The target is a bacterial ribonuclease Z, possibly a single domain of it: MIVKKGANYTLIKPKAKDFDTFLAEFDALYKGLNQTNLILDLSKITNNSAKNINQLLPMLKQSKLLKKSFIVVAQAINIESISNQITCTPTLLEAKDILEMEMIERDLGF

The starting design is a 72-residue minibinder: NERRRRRRWFYYNFYRYLLEKVAAYGGPEQLELLEYHIRQRYEVAEEEGDEEEEEFLEELLEEIEEERRRRA

In silico complex, binder last:
């Protein structure tokens, strides 16, 4: 997977097009990444599904405990089947906007 | 353009939501932090020449001053 540092986040992009291959790699590296806000850009994964996205929930919950954002970029998914605890948005631009909002909200103590 | 207009509405509603929470539950430090974030966004709007966003943000800054006066 590709790891890119932004100003206030780490951007994660799969090299693989298969979700299970990506998940195995990401799960192995997550503890080294969870001290930053994370944007997972899964737009190149060909088998994105709500079931697959929901497998990210344990790591997302850990990031929330660490007061770090965990935002997923994916398209063509049945949004109603994704856990309401997962922030999933269709574009990277929207993910960056959501991150800014979450950071400001935390900065204010909410 | 439609995407930019949607984004302005998104940020306006977000900042208004935060102002309402600060008015209800926040102290002077939260007002100051909220003002800081709005002014940072305003500087970007000025650089981009986005007069509609400037007007939204000016409205929010005025509401922050009204809240300060209400608390004084």
């Amino acid at each position: 997977m590709i790891v890119k540092k932004g100003a206030n986040y780490t951007l994660i992009k799969p090299k693989a097009k298969d979700f299970d291959t990506f998940l195995a790699e990401f799960d192995a590296l997550y503890k080294g990444l969870n001290q930053t806000n994370l944007i997972l850009d899964l737009s190149k994964i060909t088998n994105n599904s709500a079931k697959n996205i929901n497998q990210l929930l344990p790591m997302l919950k850990q990031s929330k405990l660490l007061k770090k954002s965990f935002i997923v970029v994916a398209q063509a998914i049945n949004i109603e089947s994704i856990s309401n605890q997962i922030t999933c948005t269709p574009t990277l631009l929207e993910a960056k906007d959501i991150l800014e909002m979450e950071m400001i909200e935390r900065d204010l103590g909410f | 353009n439609e995407r930019r207009r949607r984004r302005r509405w998104f940020y306006y509603n977000f900042y208004r939501y935060l102002l309402e929470k600060v008015a209800a539950y926040g102290g002077p430090e939260q007002l100051e932090l909220l003002e800081y974030h709005i002014r940072q966004r305003y500087e970007v709007a000025e650089e981009e020449g986005d007069e509609e966003e400037e007007e939204f943000l000016e409205e929010l800054l005025e509401e922050i001053e009204e809240e300060r006066r209400r608390r004084a």

The site is a target helix where acidic E94, D97, E100, E105 and D107 intermingle with hydrophobic L93, M101, I104 and L108, followed by F110 in a loop. The binder meets it with helices 1 and 2. Below, residues numbered above 90 are the target's and all others are the binder's. Every structure and outcome here is a model's prediction, untested by experiment.

## Position 41

What does R to K at position 41 do, where the helix 2 arginine has no steady target contact? The calculation sees essentially no difference, so the starting design remains the running best. K41 forms a salt bridge with target E100, evidently adding little.

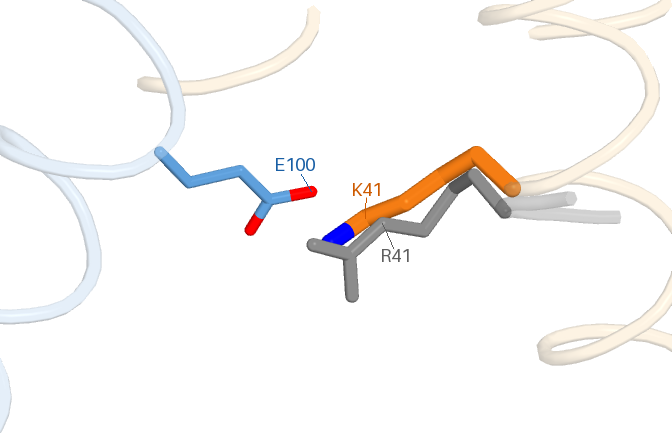
R to K at position 41 near target E100, with the old side chain gray, the new one orange and target residues blue. Here and below, any dashes link polar atoms that lie close in one sampled model; only those that persist from model to model count as bonds in the text.

## Positions 10 and 60

What about F to L at position 10, which packs against target M101 from helix 1, plus L to V at position 60, away from the target in helix 3? This mutant is expected to be a much stronger binder and becomes the running best. L10 lies against E94, and binder R6 gains a salt bridge there. The smaller side chain may seat helix 1 better, though neither substitution is tested alone.

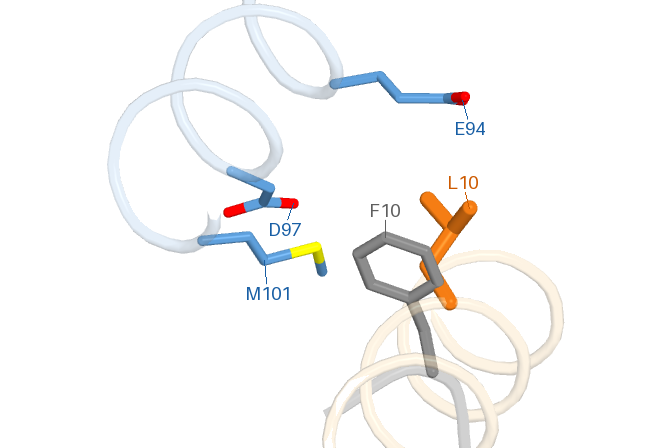
F to L at position 10, with target E94, D97 and M101.

## Position 21

In helix 1, K21 pairs with target E105 and touches F110, so how does K to I at position 21 fare? It underperforms in silico. Isoleucine keeps the F110 contact but cannot form the salt bridge, and neighboring F14 and Y17 stop packing on E105. These losses probably contribute.

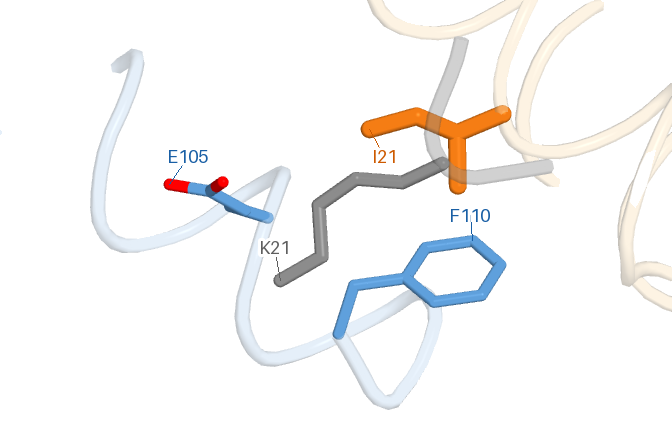
K to I at position 21, with target E105 and F110.

## Positions 11 and 22

What follows from two helix 1 substitutions, Y to N at position 11 and V to L at position 22? Y11 covers target D97, E100 and M101 and hydrogen-bonds to E100, while V22 touches F110. The pair is strongly disfavored by the calculation. L22 retains F110, but N11 reaches only M101, making the shorter residue at 11 the likelier cause.

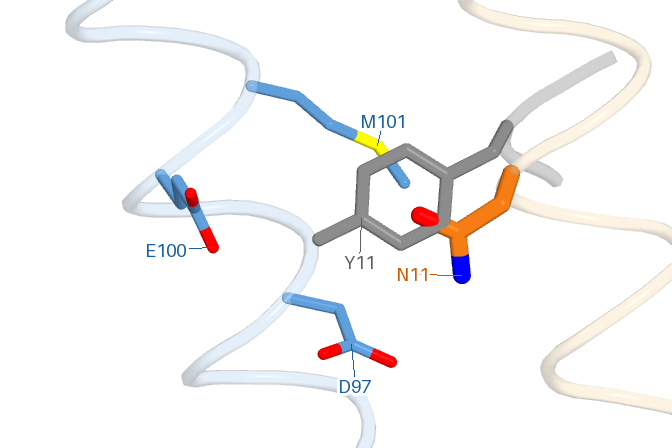
Y to N at position 11, with target D97, E100 and M101.

## Positions 15 and 64

Does it matter to change Y to F at position 15, which grazes target I104 from helix 1, and I to V at position 64, off the interface in helix 3? The pair is expected to enhance affinity and joins the running best. Neither new residue has a steady target contact here. Binder R3 gains a salt bridge with D97, so the effect may be indirect.

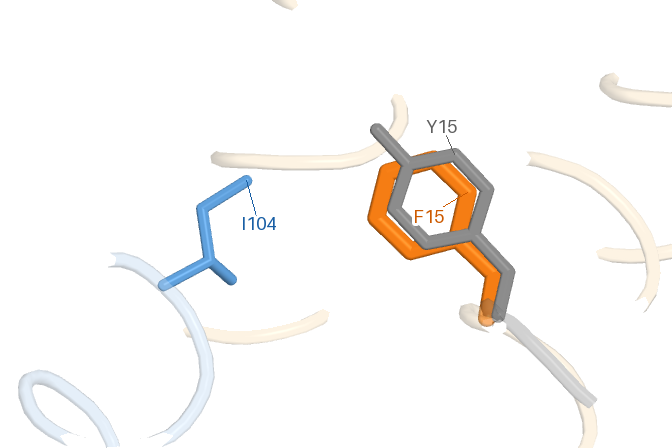
Y to F at position 15, with target I104.

## Lysine at 14

F14, midway along helix 1, rests on target M101, I104 and E105. What happens with F to K at position 14? It is expected to hurt. Lysine touches only M101 and makes no salt bridge despite the nearby acids, probably a poor exchange for a broad hydrophobic ring.

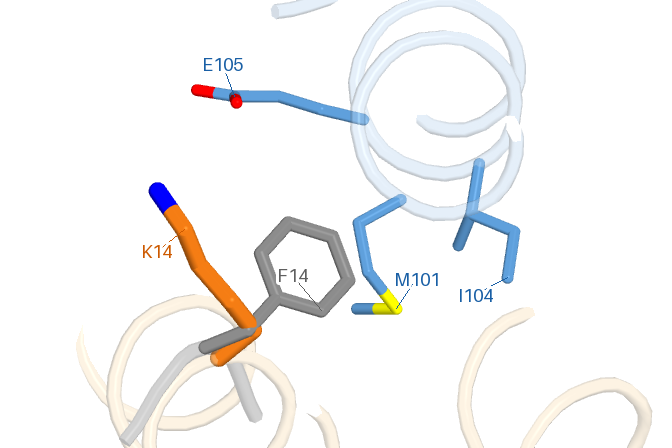
F to K at position 14, with target M101, I104 and E105.

## Positions 14 and 33

And F to E at position 14, replacing that same ring, with L to F at position 33, which meets target D107 and L108 from helix 2? This mutant is expected to be a weaker binder. E14 keeps only M101, and F33 merely brushes the old partners. Either loss could be responsible.

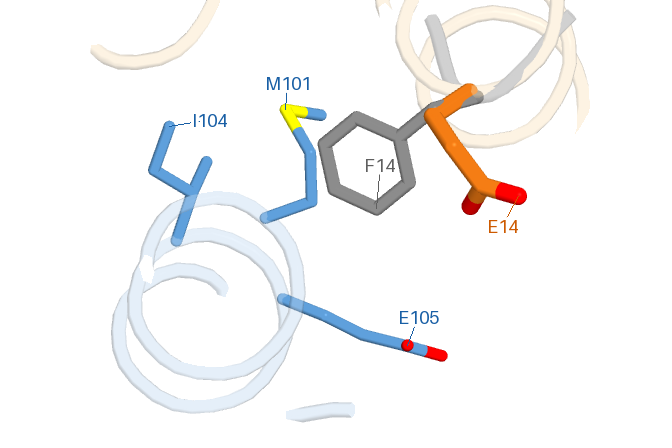
F to E at position 14, with target M101, I104 and E105.

## Valine at 14

How does F to V at position 14 compare, putting a small hydrophobic residue where the ring spans target M101, I104 and E105? It is expected to reduce affinity sharply. Valine contacts only M101, suggesting that hydrophobicity without reach is insufficient.

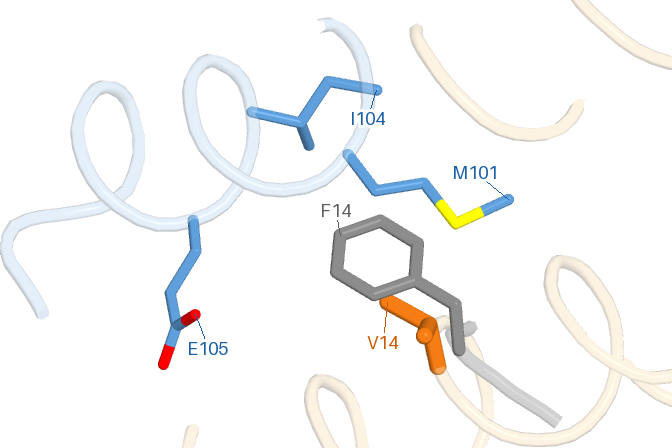
F to V at position 14, with target M101, I104 and E105.

## Positions 3 and 11

What if helix 1 takes R to F at position 3 and Y to R at position 11? R3 touches target L93 and pairs with D97, while Y11 covers D97, E100 and M101. The result is about level in silico, and the running best stands. F3 packs against T91, L93 and E94, while R11 keeps M101 and, along with R7, pairs with D97. The new contacts plausibly offset those lost.

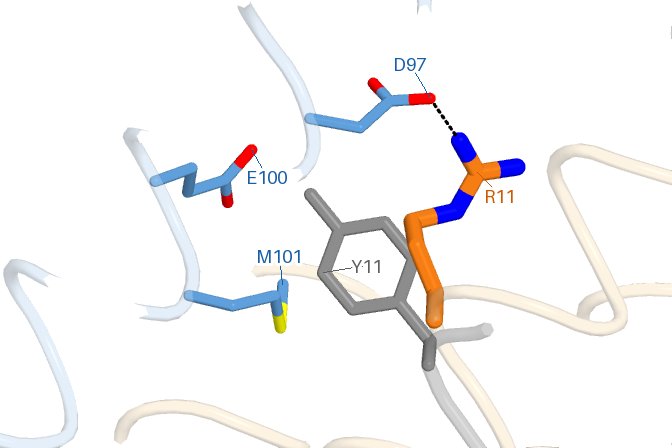
Y to R at position 11, with target D97, E100 and M101.

## Positions 7 and 18

In helix 1, R7 leans on target D97 and L18 on E105. What comes of R to H at position 7 with L to H at position 18? The calculation heavily disfavors the pair. Each histidine hydrogen-bonds to the acid beside it, but binder R3 loses its salt bridge and Y17 its hydrogen bond. The new bonds may come at the expense of the surrounding fit.

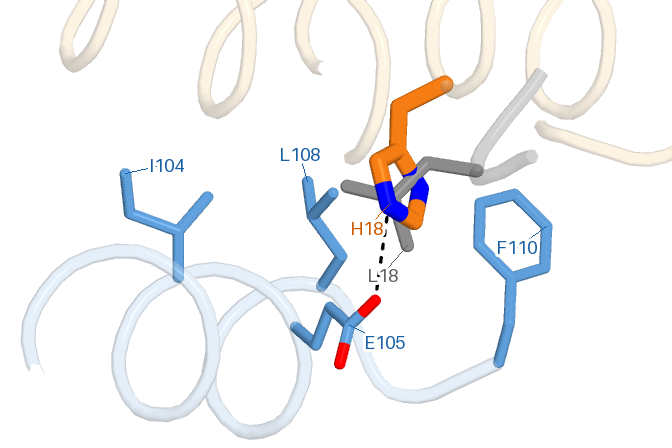
L to H at position 18, with target I104, E105, L108 and F110.

## Methionine at 18

What about L to M at position 18 alone, where leucine packs against target E105? It outperforms in silico and becomes the running best. M18 contacts both E105 and L108, although binder Y17 lets go of E105. A flexible, unbranched side chain may fit this spot more comfortably.

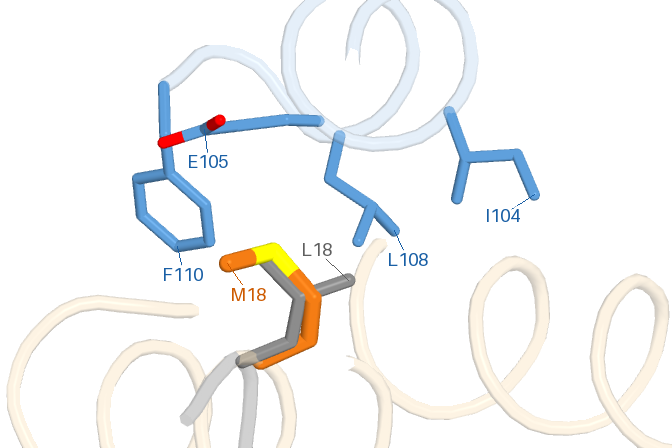
L to M at position 18, with target I104, E105, L108 and F110.

## Positions 14 and 34

What do larger side chains bring, with F to W at position 14, over target M101, I104 and E105, and L to F at position 34, against L108 from helix 2? A much weaker binder is expected. F34 keeps L108, but W14 misses E105, and distant R3 loses its target contacts. Extra bulk at either position may displace the binder.

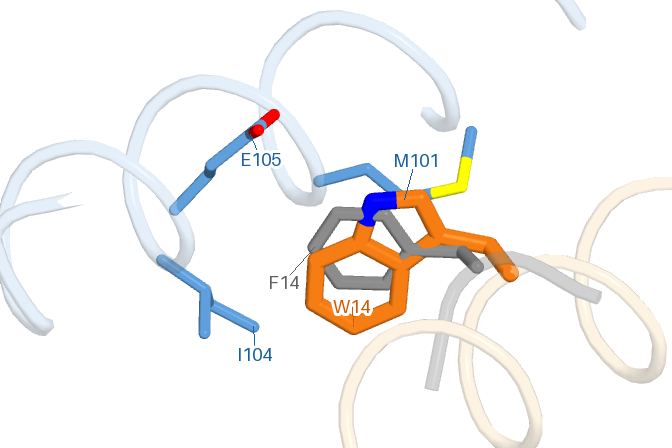
F to W at position 14, with target M101, I104 and E105.

## Positions 7 and 34

How does R to H at position 7, beside target D97, fare with L to V at position 34, beside L108? The pair is expected to hurt considerably. H7 hydrogen-bonds to D97 and V34 keeps L108, but binder L10 loses E94 and M101. Histidine at 7 is suspect, having appeared in another large drop, but it is never tested alone.

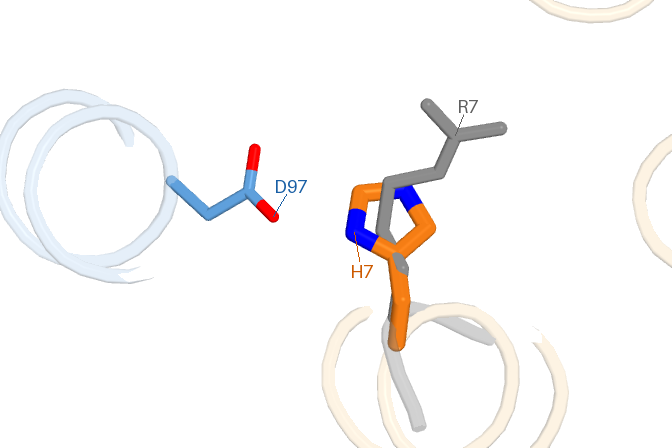
R to H at position 7, with target D97.

## Phenylalanine at 18

M18 lies against target E105 and L108, so what does M to F at position 18 do? It underperforms badly in silico. The ring adds M101 and I104 as partners, yet binder L10 shifts to other residues and Y11 stops packing on E100. A rigid, bulky group here probably pushes helix 1 out of position.

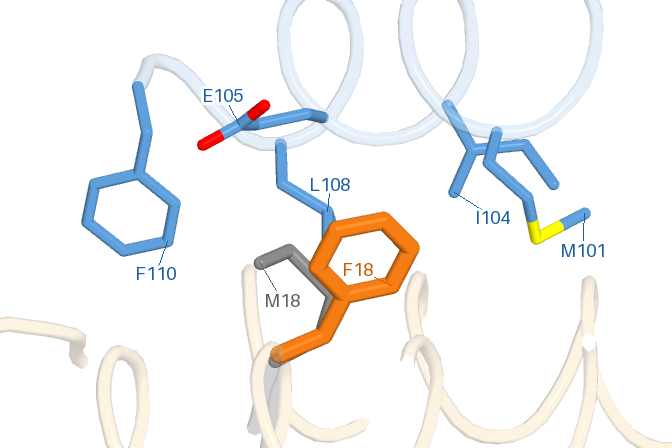
M to F at position 18, with target M101, I104, E105, L108 and F110.

## Positions 3 and 11 again

What about R to N at position 3, which meets target L93 and D97, with Y to E at position 11, which covers D97, E100 and M101? The pair is expected to reduce affinity. N3 has no steady contact, and E11 only skims M101. Removing a positive charge and adding a negative one likely suits this acidic patch poorly.

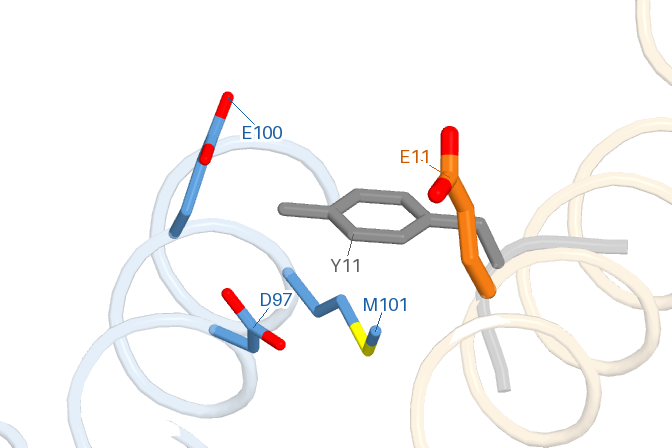
Y to E at position 11, with target D97, E100 and M101.

## Isoleucine at 14

How does F to I at position 14 fare against the ring's partners, target M101, I104 and E105? It is strongly disfavored by the calculation. Like valine, isoleucine retains only M101, apparently lacking the ring's breadth.

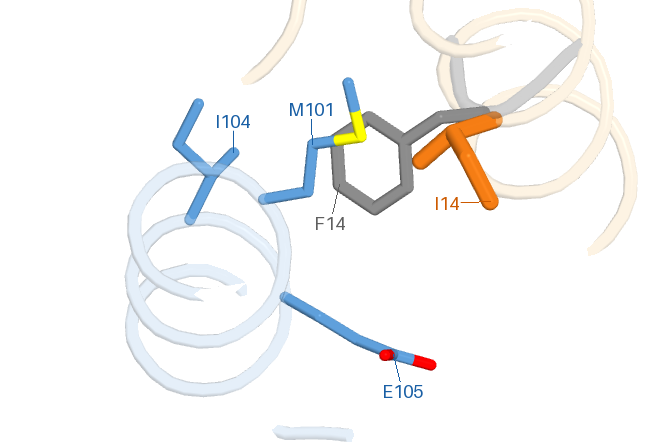
F to I at position 14, with target M101, I104 and E105.

## Positions 7 and 18 again

What follows from R to K at position 7, against target D97, and M to L at position 18, against E105 and L108? This mutant is expected to bind more weakly. K7 adds a salt bridge to D97 and L18 keeps methionine's partners, while binder L10 loses M101 and F15 loses a contact with I104. The decline fits the earlier preference for methionine, though lysine may contribute.

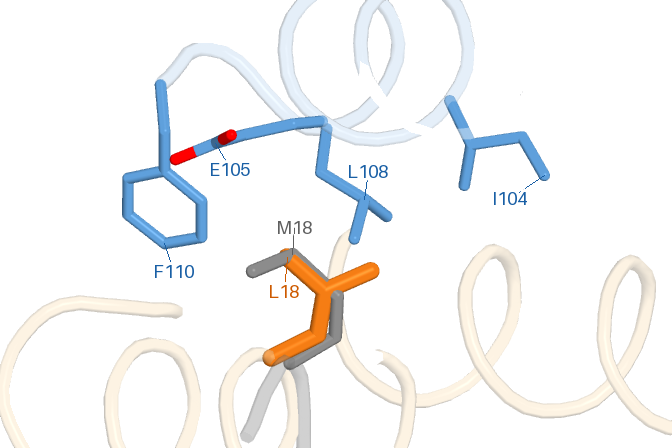
M to L at position 18, with target I104, E105, L108 and F110.

## Positions 10 and 14

What if the ring moves, through L to F at position 10, now on target E94 and M101, and F to I at position 14, now on M101, I104 and E105? A large loss of affinity is expected. F10 meets D97, I98 and M101, I14 keeps only M101, and binder R3 and K21 lose their salt bridges. Isoleucine alone already fares poorly, and F10 does not rescue it.

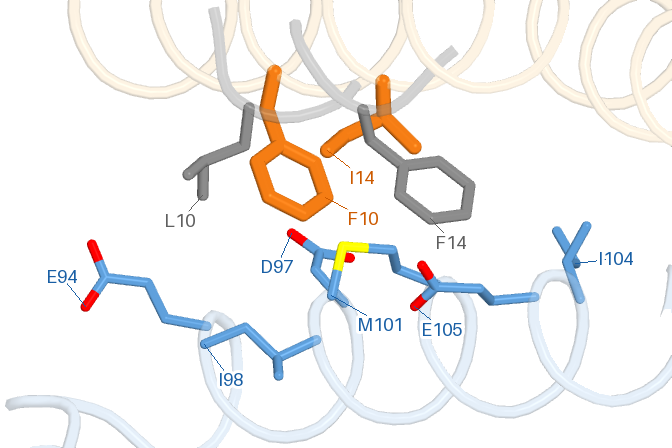
L to F at position 10 and F to I at position 14, with target E94, D97, I98, M101, I104 and E105.

## Positions 21 and 37

K21 pairs with target E105 and touches F110, while H37 in helix 2 touches I104 and hydrogen-bonds to D107. What about K to M at position 21 with H to F at position 37? The calculation finds little to choose between this mutant and the running best, which stays. M21 keeps F110, and F37 packs against I104 and D107. Hydrophobic packing may compensate for the lost polar bonds.

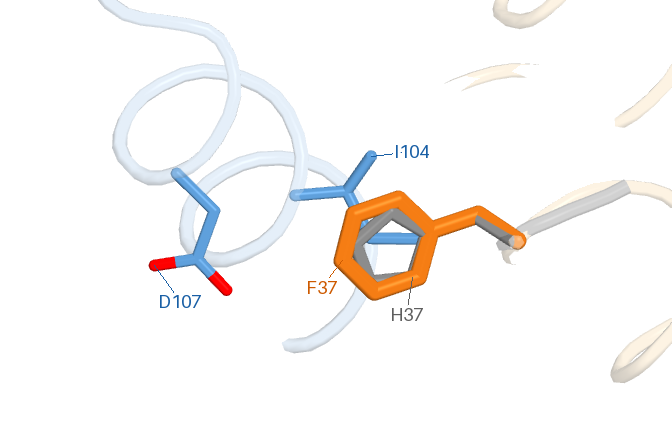
H to F at position 37, with target I104 and D107.

## The resulting design

The overall best carries L10, F15, M18, V60 and V64. It is expected to be a much stronger binder than the start, and its interface is predicted with confidence: NERRRRRRWLYYNFFRYMLEKVAAYGGPEQLELLEYHIRQRYEVAEEEGDEEEEEFLEEVLEEVEEERRRRA

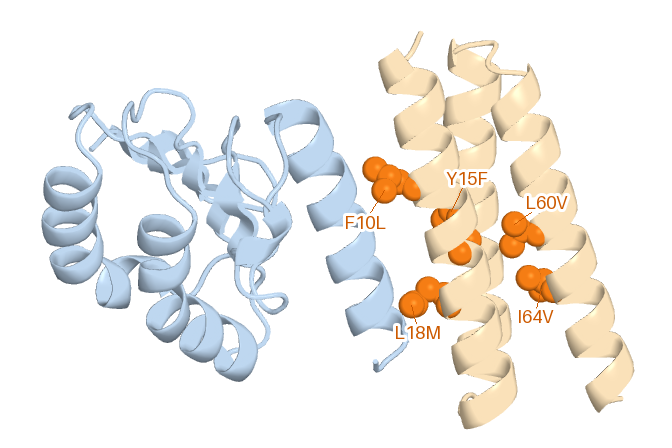
The whole final complex, with the target pale blue, the binder pale orange and side chains that differ from the start as orange spheres.

## What this target wants

The predictions favor well-fitted hydrophobic side chains along binder helix 1. Position 14 is best as phenylalanine, spanning target M101, I104 and E105, with every replacement tried faring worse. Position 18 prefers flexible methionine against E105 and L108. Position 11 suits a long residue that reaches D97, either tyrosine or, alongside F3, arginine. L10 and F15 belong to favored pairs, so their individual worth is uncertain.

Around this core, the favored design sets binder R3, R6 and R7 against target E94 and D97, and K21 against E105. V22 covers F110, while L33, L34 and H37 on helix 2 meet I104, D107 and L108.

The predictions argue against small branched or charged residues at 14, phenylalanine at 18 and isoleucine at 21. From paired substitutions only, they also caution against tryptophan at 14, histidine at 7 or 18, asparagine or glutamate at 11, and resizing L34. An added contact is no guarantee of a predicted gain, especially when neighboring residues lose theirs.